# Mutating a minibinder against a Bifidobacterium NUDIX hydrolase

Our target was a NUDIX hydrolase from Bifidobacterium, possibly a single domain of it: MIRRSSIIAINDGNRYLLYHDVNWDCDFFPNHTTAATEPENVRLLAEYLSNGFDIPQDDFTLTRIGSESHDKYSTEHHETRHYEYTLYKANIKRMPDAWKTDRFHVDSKDCVWMTTDRMLADPVIRERNSDVIGMVRDRL

Our starting design was a 90-residue minibinder: NEEEIRISLYFEIMELFDKAAEYADPKYIATLMKIDQEFMNKYANMPEDKQLEFLRKFASIISRLVEAAKKGDNDGVEEAAKQLEDLIAQ

Here is the predicted structure of the unmutated complex.
């Protein structure tokens, strides 16, 4: 079926926050299934980011950047799947002290700051995420 | 609150679409894709005060579609698919 995913780009200078997704077995942008309407989605994503990455909702805002559709071969399922990605930028008003290091751990997630150049230099990250990385580079 | 209920039902419906695609005879995949797109177009454009009732009805029918698909009951799948299309057309 159609996979609808929202991607949250959080930058510190020219680096973006990634976390190690255990099921994806790869560093990836914070992401969540897209809700049906933009107001619902923004509230859902704010809650997701706040609870999942331990940042108070008052300390950031989310800006919708745009959406892209991609057909992508899933090696896990041996089929092509249709993805709809919606890109959001998190504007951090006050960064948590825990995030102020190159790598950190929050809510059982291993997080890392990484430039898009470094993402593309990693064969696993590039192979699995080049479409989203391209979207981030092209629009941000 | 009502928004949380709508969001929860929406995600339940998305999961039920995935289950329908998993269990149904492959000949129904194109129909399910069409219904998915029609559901999104309808839901995104309908009045907010009608959304919760629509989601509840949709969830009920697609749940029956999934149960029919699990049993290999193609007539039940086709009947539920028609009911989904009729609901969208209202």
């Amino acid at each position: 079926m159609i996979r609808r995913s929202s991607i949250i780009a959080i930058n510190d200078g020219n680096r973006y926050l990634l976390y190690h997704d255990v099921n994806w077995d790869c560093d990836f942008f914070p992401n969540h299934t897209t809700a049906a309407t933009e107001p619902e989605n923004v509230r859902l994503l704010a809650e997701y980011l706040s609870n999942g990455f331990d940042i108070p909702q008052d300390d950031f805002t989310l800006t919708r950047i745009g959406s892209e559709s991609h057909d992508k071969y899933s090696t896990e399922h041996h089929e092509t799947r249709h993805y709809e990605y919606t890109l959001y930028k998190a504007n951090i008003k006050r960064m948590p002290d825990a995030w102020k290091t190159d790598r950190f751990h929050v809510d059982s997630k291993d997080c890392v700051w990484m430039t898009t150049d470094r993402m593309l230099a990693d064969p696993v990250i590039r192979e699995r995420n080049s479409d989203v990385i391209g979207m981030v580079r092209d629009r941000l | 609150n009502e928004e949380e209920i709508r969001i929860s039902l929406y995600f339940e419906i998305m999961e039920l679409f995935d289950k329908a695609a998993e269990y149904a005879d492959p000949k129904y995949i194109a129909t399910l894709m069409k219904i998915d797109q029609e559901f999104m177009n309808k839901y995104a454009n309908m009045p907010e005060d009608k959304q919760l009732e629509f989601l509840r009805k949709f969830a009920s029918i697609i749940s029956r579609l999934v149960e029919a698909a699990k049993k290999g009951d193609n007539d039940g799948v086709e009947e539920a698919a028609k009911q989904l299309e009729d609901l969208i057309a209202q």

Let's get to know the site. At one end lay the target's N-terminus, with hydrophobic Met1 and Ile2 followed by Arg3 and Arg4. Next came a strand and loop from His32 to Thr37, and then a helix bearing Glu40, Arg43 and Leu44. The binder met this surface with its first two helices.

Every structure and every effect on binding here was computed, and none was measured. Each candidate was made from the best design so far, the incumbent, and compared with it.

## 1. Phe11Met/Gln37Trp

We began with Phe11, on the binder's first helix, which nestled against target residues His32 through Ala35 and Leu44. Gln37, on the second helix, touched target Ile2. Applied to this binder, Phe11Met/Gln37Trp was predicted to be severely detrimental to binding. No reliable binding arrangement emerged, and we could not separate the loss of one ring from the addition of another.

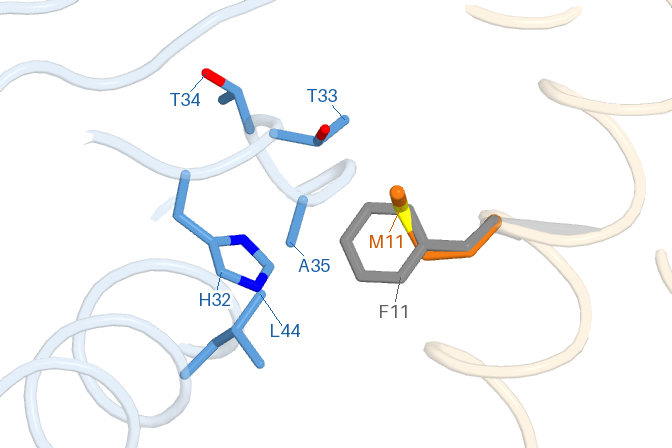
Phe11Met overlaid on the earlier pose near target His32 to Ala35 and Leu44, with the old side chain gray, the new one orange and target residues blue. Each close-up shows one of several predicted models, with close polar atoms joined by dashes; the text follows the consensus of the predictions, so the two can differ.

## 2. Glu3Met

Near the start of the binder's first helix, Glu3 formed a salt bridge with target Arg43 but also lay against the like-charged Glu40. Where Glu3Met was made, predicted affinity climbed, and this candidate became the incumbent.

Methionine rested against both target residues, while binder Glu4 took over the bridge to Arg43, albeit near target Glu47. Farther away, binder Met33 lost contact with target Ile2. A neutral side chain probably relieved the repulsion from Glu40 while its neighbor preserved the charge pairing.

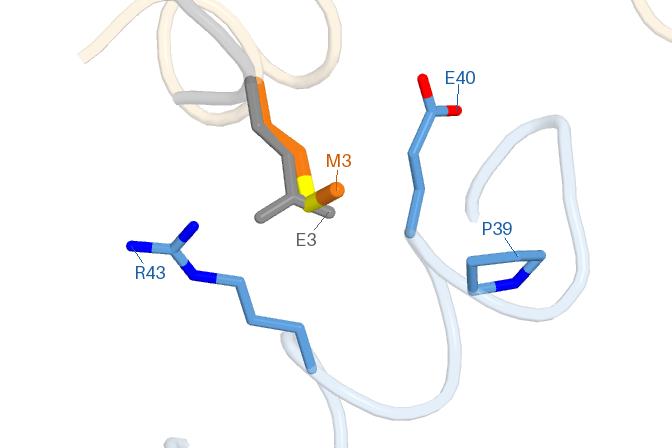
Glu3Met beside target Pro39, Glu40 and Arg43.

## 3. Met3Trp/Glu4Val

This candidate changed both of those binder residues: Met3, lying against target Glu40 and Arg43, and Glu4, paired with Arg43. Against the incumbent, Met3Trp/Glu4Val was predicted to leave a poorer binder.

Tryptophan reached target Leu44 as well, but valine made no lasting contact, and binder Ile7 came away from target Glu40. The extra reach may not have repaid the lost salt bridge and packing.

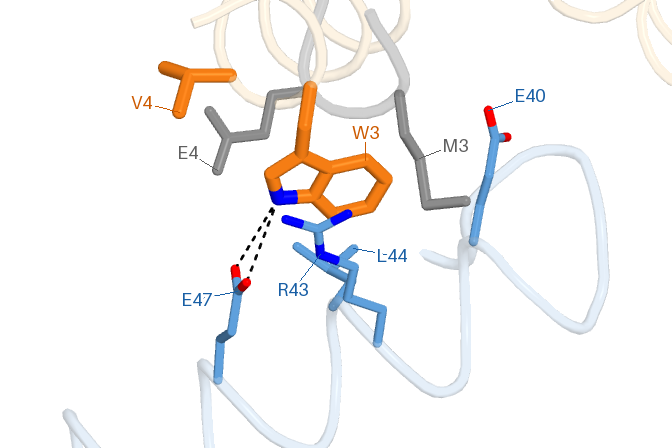
Met3Trp/Glu4Val with target Glu40, Arg43, Leu44 and Glu47.

## 4. Asn1Tyr/Ile7Gln

Asn1, at the binder's tip, only grazed target Arg43, while Ile7 on the first helix leaned on target Glu40. In the Asn1Tyr/Ile7Gln variant, the modelled interaction was greatly weakened. The binder could not be placed with confidence. Polar glutamine may have been a poor substitute for isoleucine's hydrophobic surface, though the tyrosine could also have contributed.

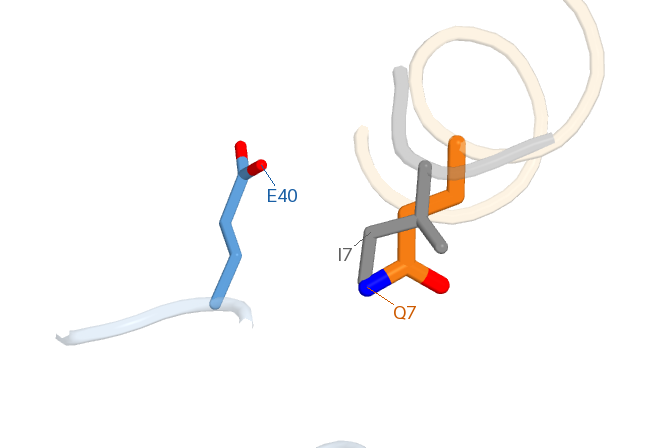
Ile7Gln next to target Glu40.

## 5. Phe11Ile

Here binder Phe11 was changed alone. Recall that its ring spanned target His32 through Ala35 and Leu44. Upon Phe11Ile, the complex was predicted to form far less readily.

Isoleucine kept Thr33 and Leu44 but gave up His32, Thr34 and Ala35, and binder Ile7 picked up target Leu44. Lost contacts need not be the cause, however. Isoleucine branches right beside the backbone, and that shape may have fitted this helical position badly.

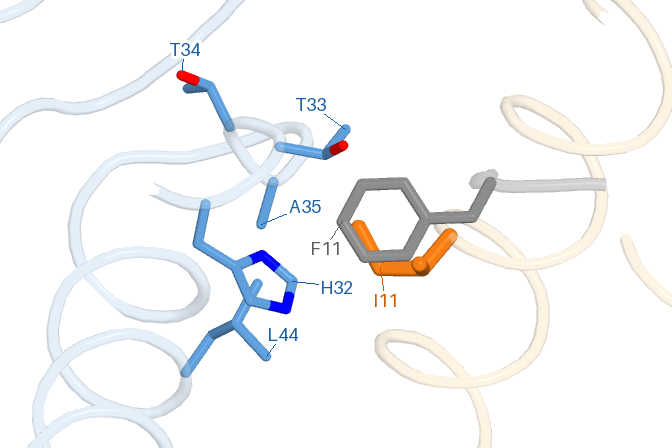
Phe11Ile facing target His32 to Ala35 and Leu44.

## 6. Met33Val/Asp36Trp

Now over to the binder's second helix, where Met33 and Asp36 both touched target Met1, and Asp36 formed a salt bridge with target Arg4. The Met33Val/Asp36Trp variant was expected to lose much of its affinity. It had no dependable pose to inspect. Tryptophan cannot replace a salt bridge, and valine has less reach than methionine, so either mutation might have loosened this end.

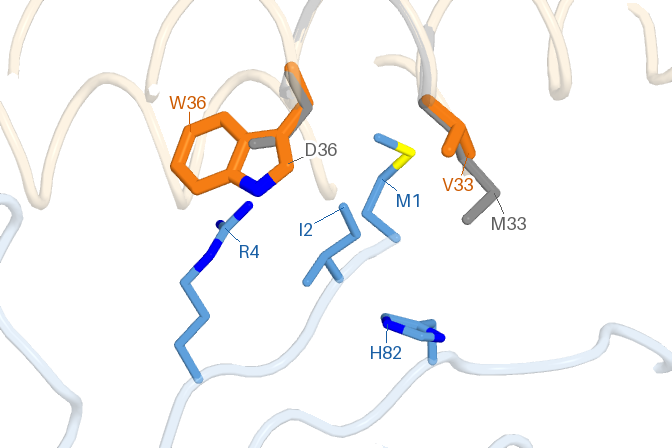
Met33Val/Asp36Trp overlaid on the earlier pose, with target Met1, Ile2, Arg4 and His82.

## 7. Ala21Leu/Ala44Glu

Consider two of the binder's alanines. Ala21 on the first helix sat against target Met1, and Ala44 on the second just brushed target Thr37. Applied to the incumbent, Ala21Leu/Ala44Glu was predicted to do great harm to binding, and the binder's position became uncertain. Perhaps one of these spots lacked room for a larger side chain, or the new charge was unwelcome beside the target's loop.

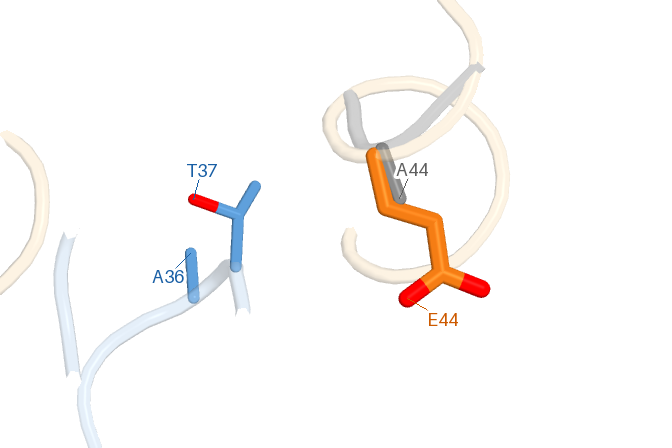
Ala44Glu superimposed on the earlier pose near target Ala36 and Thr37.

## 8. Tyr10Arg/Leu32Glu

Tyr10, on the binder's first helix, covered target Ala35 and Ala36, while Leu32 on the second met target Met1. Where Tyr10Arg/Leu32Glu was made, computed affinity fell steeply. No convincing complex was found. Both mutations brought charge to nonpolar partners, which would presumably offer little in return for the water a charged group must shed.

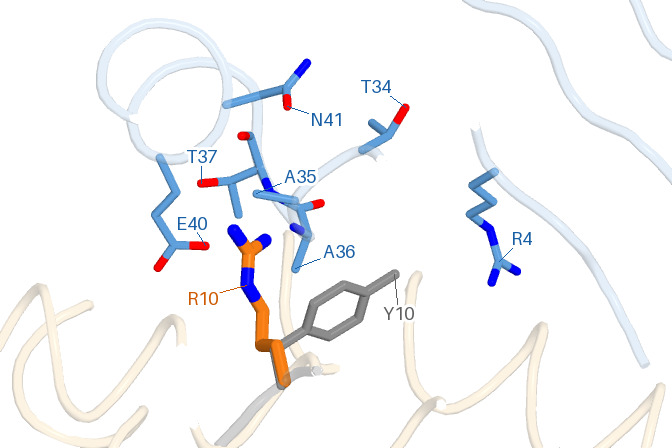
Tyr10Arg laid onto the earlier pose, with target Arg4, Thr34 to Thr37, Glu40 and Asn41.

## 9. Tyr10Val

This candidate replaced only binder Tyr10, the ring over target Ala35 and Ala36. Against the incumbent, Tyr10Val was predicted to make a much poorer binder, again without a trustworthy pose. So hydrophobic character alone seemed insufficient. Alanines present a shallow surface, which a broad ring can plausibly cover better than a short, branched side chain.

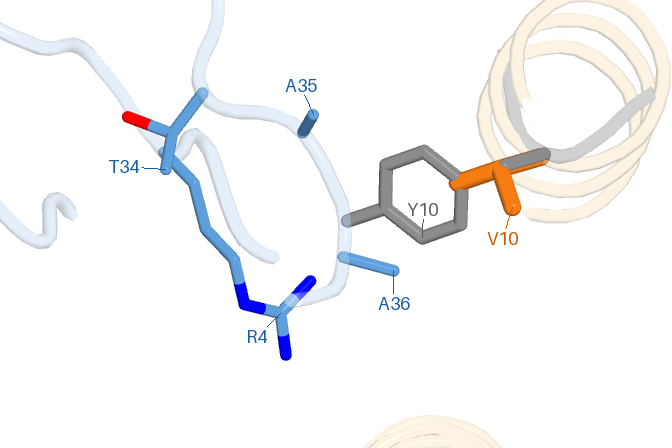
Tyr10Val laid onto the earlier pose, with target Arg4 and Thr34 to Ala36.

## 10. Phe17Leu/Ile29Glu

Phe17, on the binder's first helix, pressed against target Met1. Ile29, on the second, had no consistent target partner. In the Phe17Leu/Ile29Glu variant, the predicted interaction was strengthened, and both mutations joined Glu3Met in the incumbent.

Leucine only skimmed Met1, glutamate sat near the like-charged target Glu79, and binder Met33 regained target Ile2. These contacts hardly explained the gain. The target's N-terminus may have settled better, but we could credit neither mutation alone.

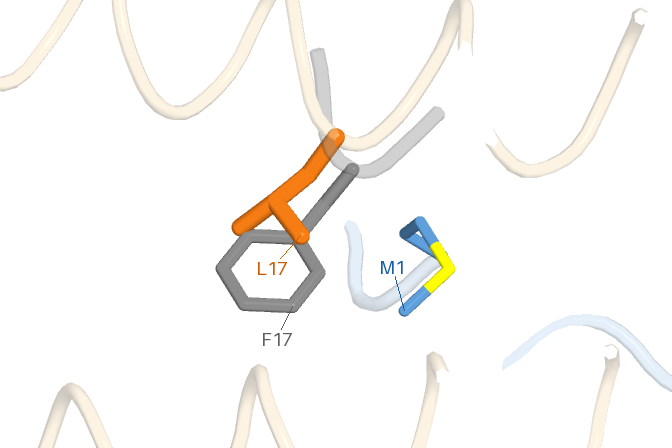
Phe17Leu beside target Met1.

## 11. Met3Leu/Met33Gln

Next came two binder methionines at opposite ends of the interface. Met3 touched target Glu40 and Arg43, and Met33 now touched target Met1, Ile2 and His82. Upon Met3Leu/Met33Gln, the modelled complex formed much less readily, with no well-defined arrangement. Glutamine may have been too polar for the patch around Met1 and Ile2, or leucine may have lacked methionine's flexible reach.

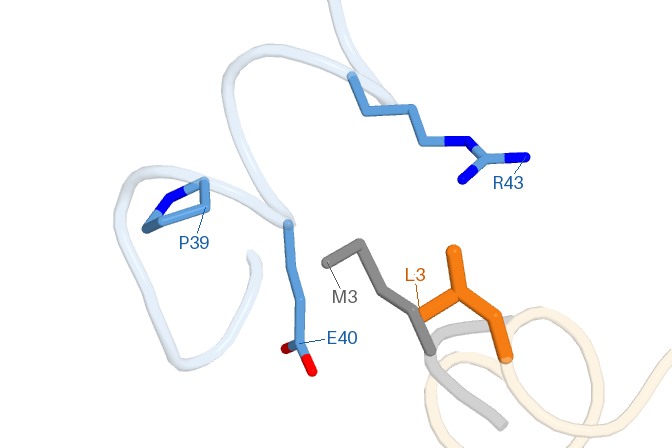
Met3Leu with target Pro39, Glu40 and Arg43.

## 12. Met14Ile

Met14, midway along the binder's first helix, made only glancing contact with target Arg4. The Met14Ile variant was predicted to lose affinity. Isoleucine held no persistent contact with the target. So small a change in contacts explained little, and branching near the backbone might also have disturbed the binder's own helix.

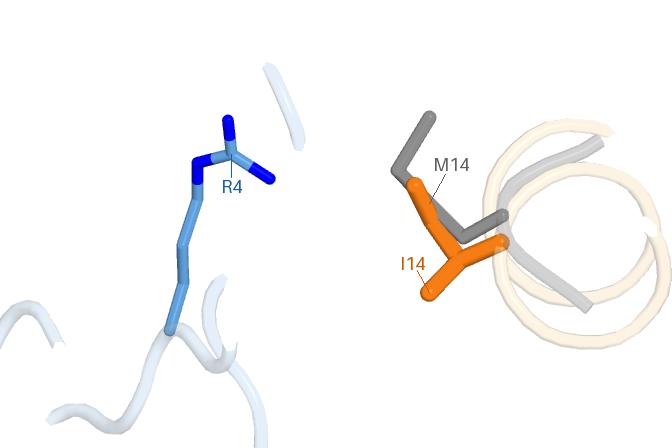
Met14Ile near target Arg4.

## 13. Phe11Thr/Tyr43Arg

Binder Phe11 still lay across target His32 through Ala35 and Leu44. Tyr43, on the second helix, touched target Ala36, Thr37 and Glu40, with a hydrogen bond to the last. Applied together, Phe11Thr/Tyr43Arg was predicted to be highly detrimental to binding, and no firm placement emerged. Arginine could in principle pair with Glu40, but exchanging two rings for polar side chains probably cost too much packing.

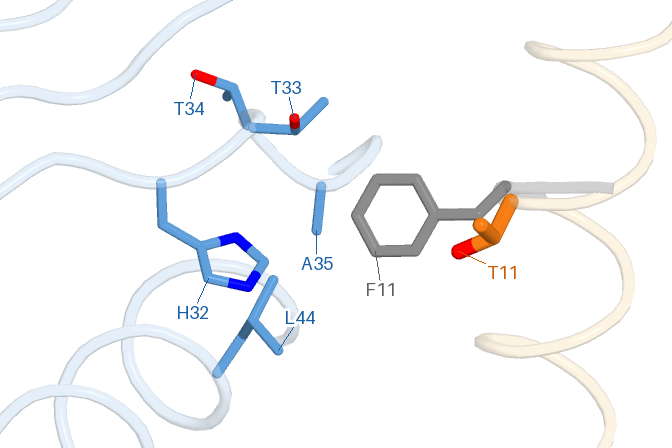
Phe11Thr overlaid on the earlier pose, with target His32 to Ala35 and Leu44.

## 14. Glu4Asp/Phe11Leu

Binder Glu4 bridged to target Arg43 while lying close to target Glu47, and Phe11 had the partners we just saw. Where Glu4Asp/Phe11Leu was made, predicted affinity rose, and both mutations were carried forward.

The shorter aspartate kept the salt bridge without the close approach to Glu47. Leucine touched target Thr33 and Leu44, and binder Ile7 gained target Arg43 and Leu44. Notice that isoleucine at position 11 had the same partners as leucine, yet fared badly. Leucine branches farther out and may have suited the helix better, or aspartate may have supplied the gain by easing repulsion.

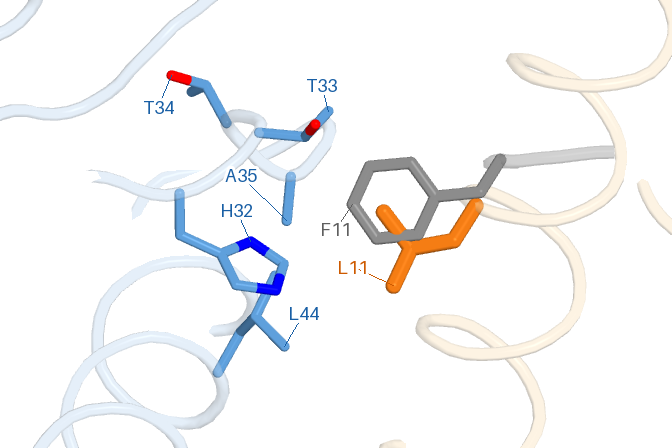
Phe11Leu facing target His32 to Ala35 and Leu44.

## 15. Asn1Lys/Tyr10Phe

The binder's Asn1 still brushed target Arg43, and its Tyr10 still covered target Ala35 and Ala36. Against the new incumbent, Asn1Lys/Tyr10Phe was predicted to leave a far poorer binder.

Phenylalanine kept both alanine contacts, but lysine put a positive charge near Arg43, and binder Tyr43 lost target Thr37. Repulsion was a plausible cause, although the missing tyrosine hydroxyl could have mattered too.

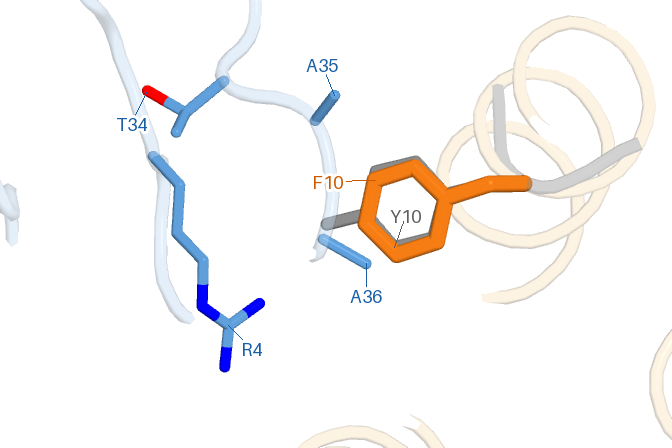
Tyr10Phe with target Arg4 and Thr34 to Ala36.

## 16. Asp18Glu

Asp18, on the binder's first helix, formed a salt bridge with target Arg3. In the Asp18Glu variant, the predicted interaction was roughly preserved, and the incumbent stayed. Glutamate kept the bridge, and binder Glu29 no longer sat close to target Glu79. The flexible arginine could apparently accommodate either length of acid.

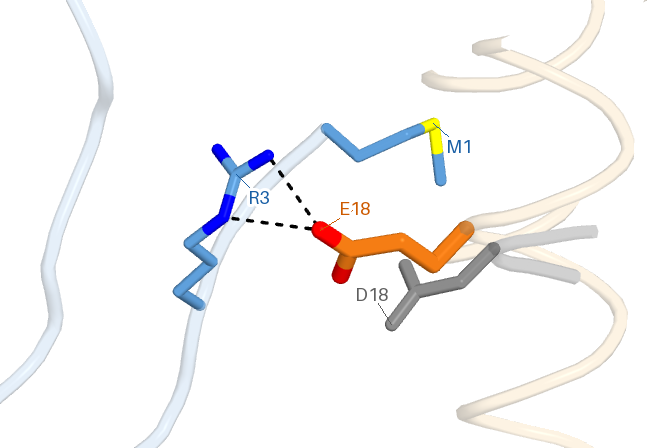
Asp18Glu beside target Met1 and Arg3.

## What this target wants from a binder

The best design overall was candidate 14, which carried Glu3Met/Glu4Asp/Phe11Leu/Phe17Leu/Ile29Glu and was predicted to bind far better than the start.

Its sequence was: NEMDIRISLYLEIMELLDKAAEYADPKYEATLMKIDQEFMNKYANMPEDKQLEFLRKFASIISRLVEAAKKGDNDGVEEAAKQLEDLIAQ

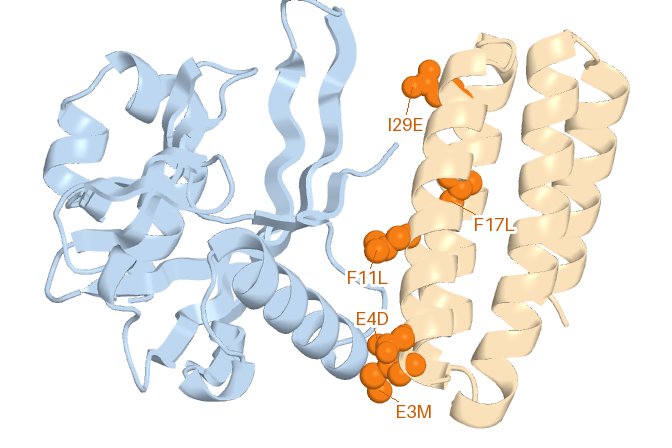
The whole final complex, with the target pale blue, the binder pale orange and side chains that differ from the start as orange spheres.

So what should you take home? The predictions favored a binder with acids facing the target's arginines: Asp4 to Arg43, Asp36 to Arg4, and either acid at position 18 to Arg3. Around target Glu40, they favored neutral methionine over glutamate at binder position 3, alongside a salt bridge from Arg6 and a hydrogen bond from Tyr43.

In the middle, the favored binder set Ile7 and Leu11 against target Leu44, and Tyr10 and Tyr43 over the target's alanine-bearing loop. Position 11 accepted phenylalanine or, in company with Asp4, leucine. The target's Met1 and Ile2 were met largely by nonpolar side chains, including binder Leu17, Ala21 and Met33.

As for what to avoid, the clearest predicted losses came from side chains branched beside the backbone at binder positions 10, 11 and 14, each tested alone. Paired mutations also argued, less directly, against positive charge near target Arg43, against removing the acids at positions 4 and 36, and against polar replacements for the binder's hydrophobic contacts.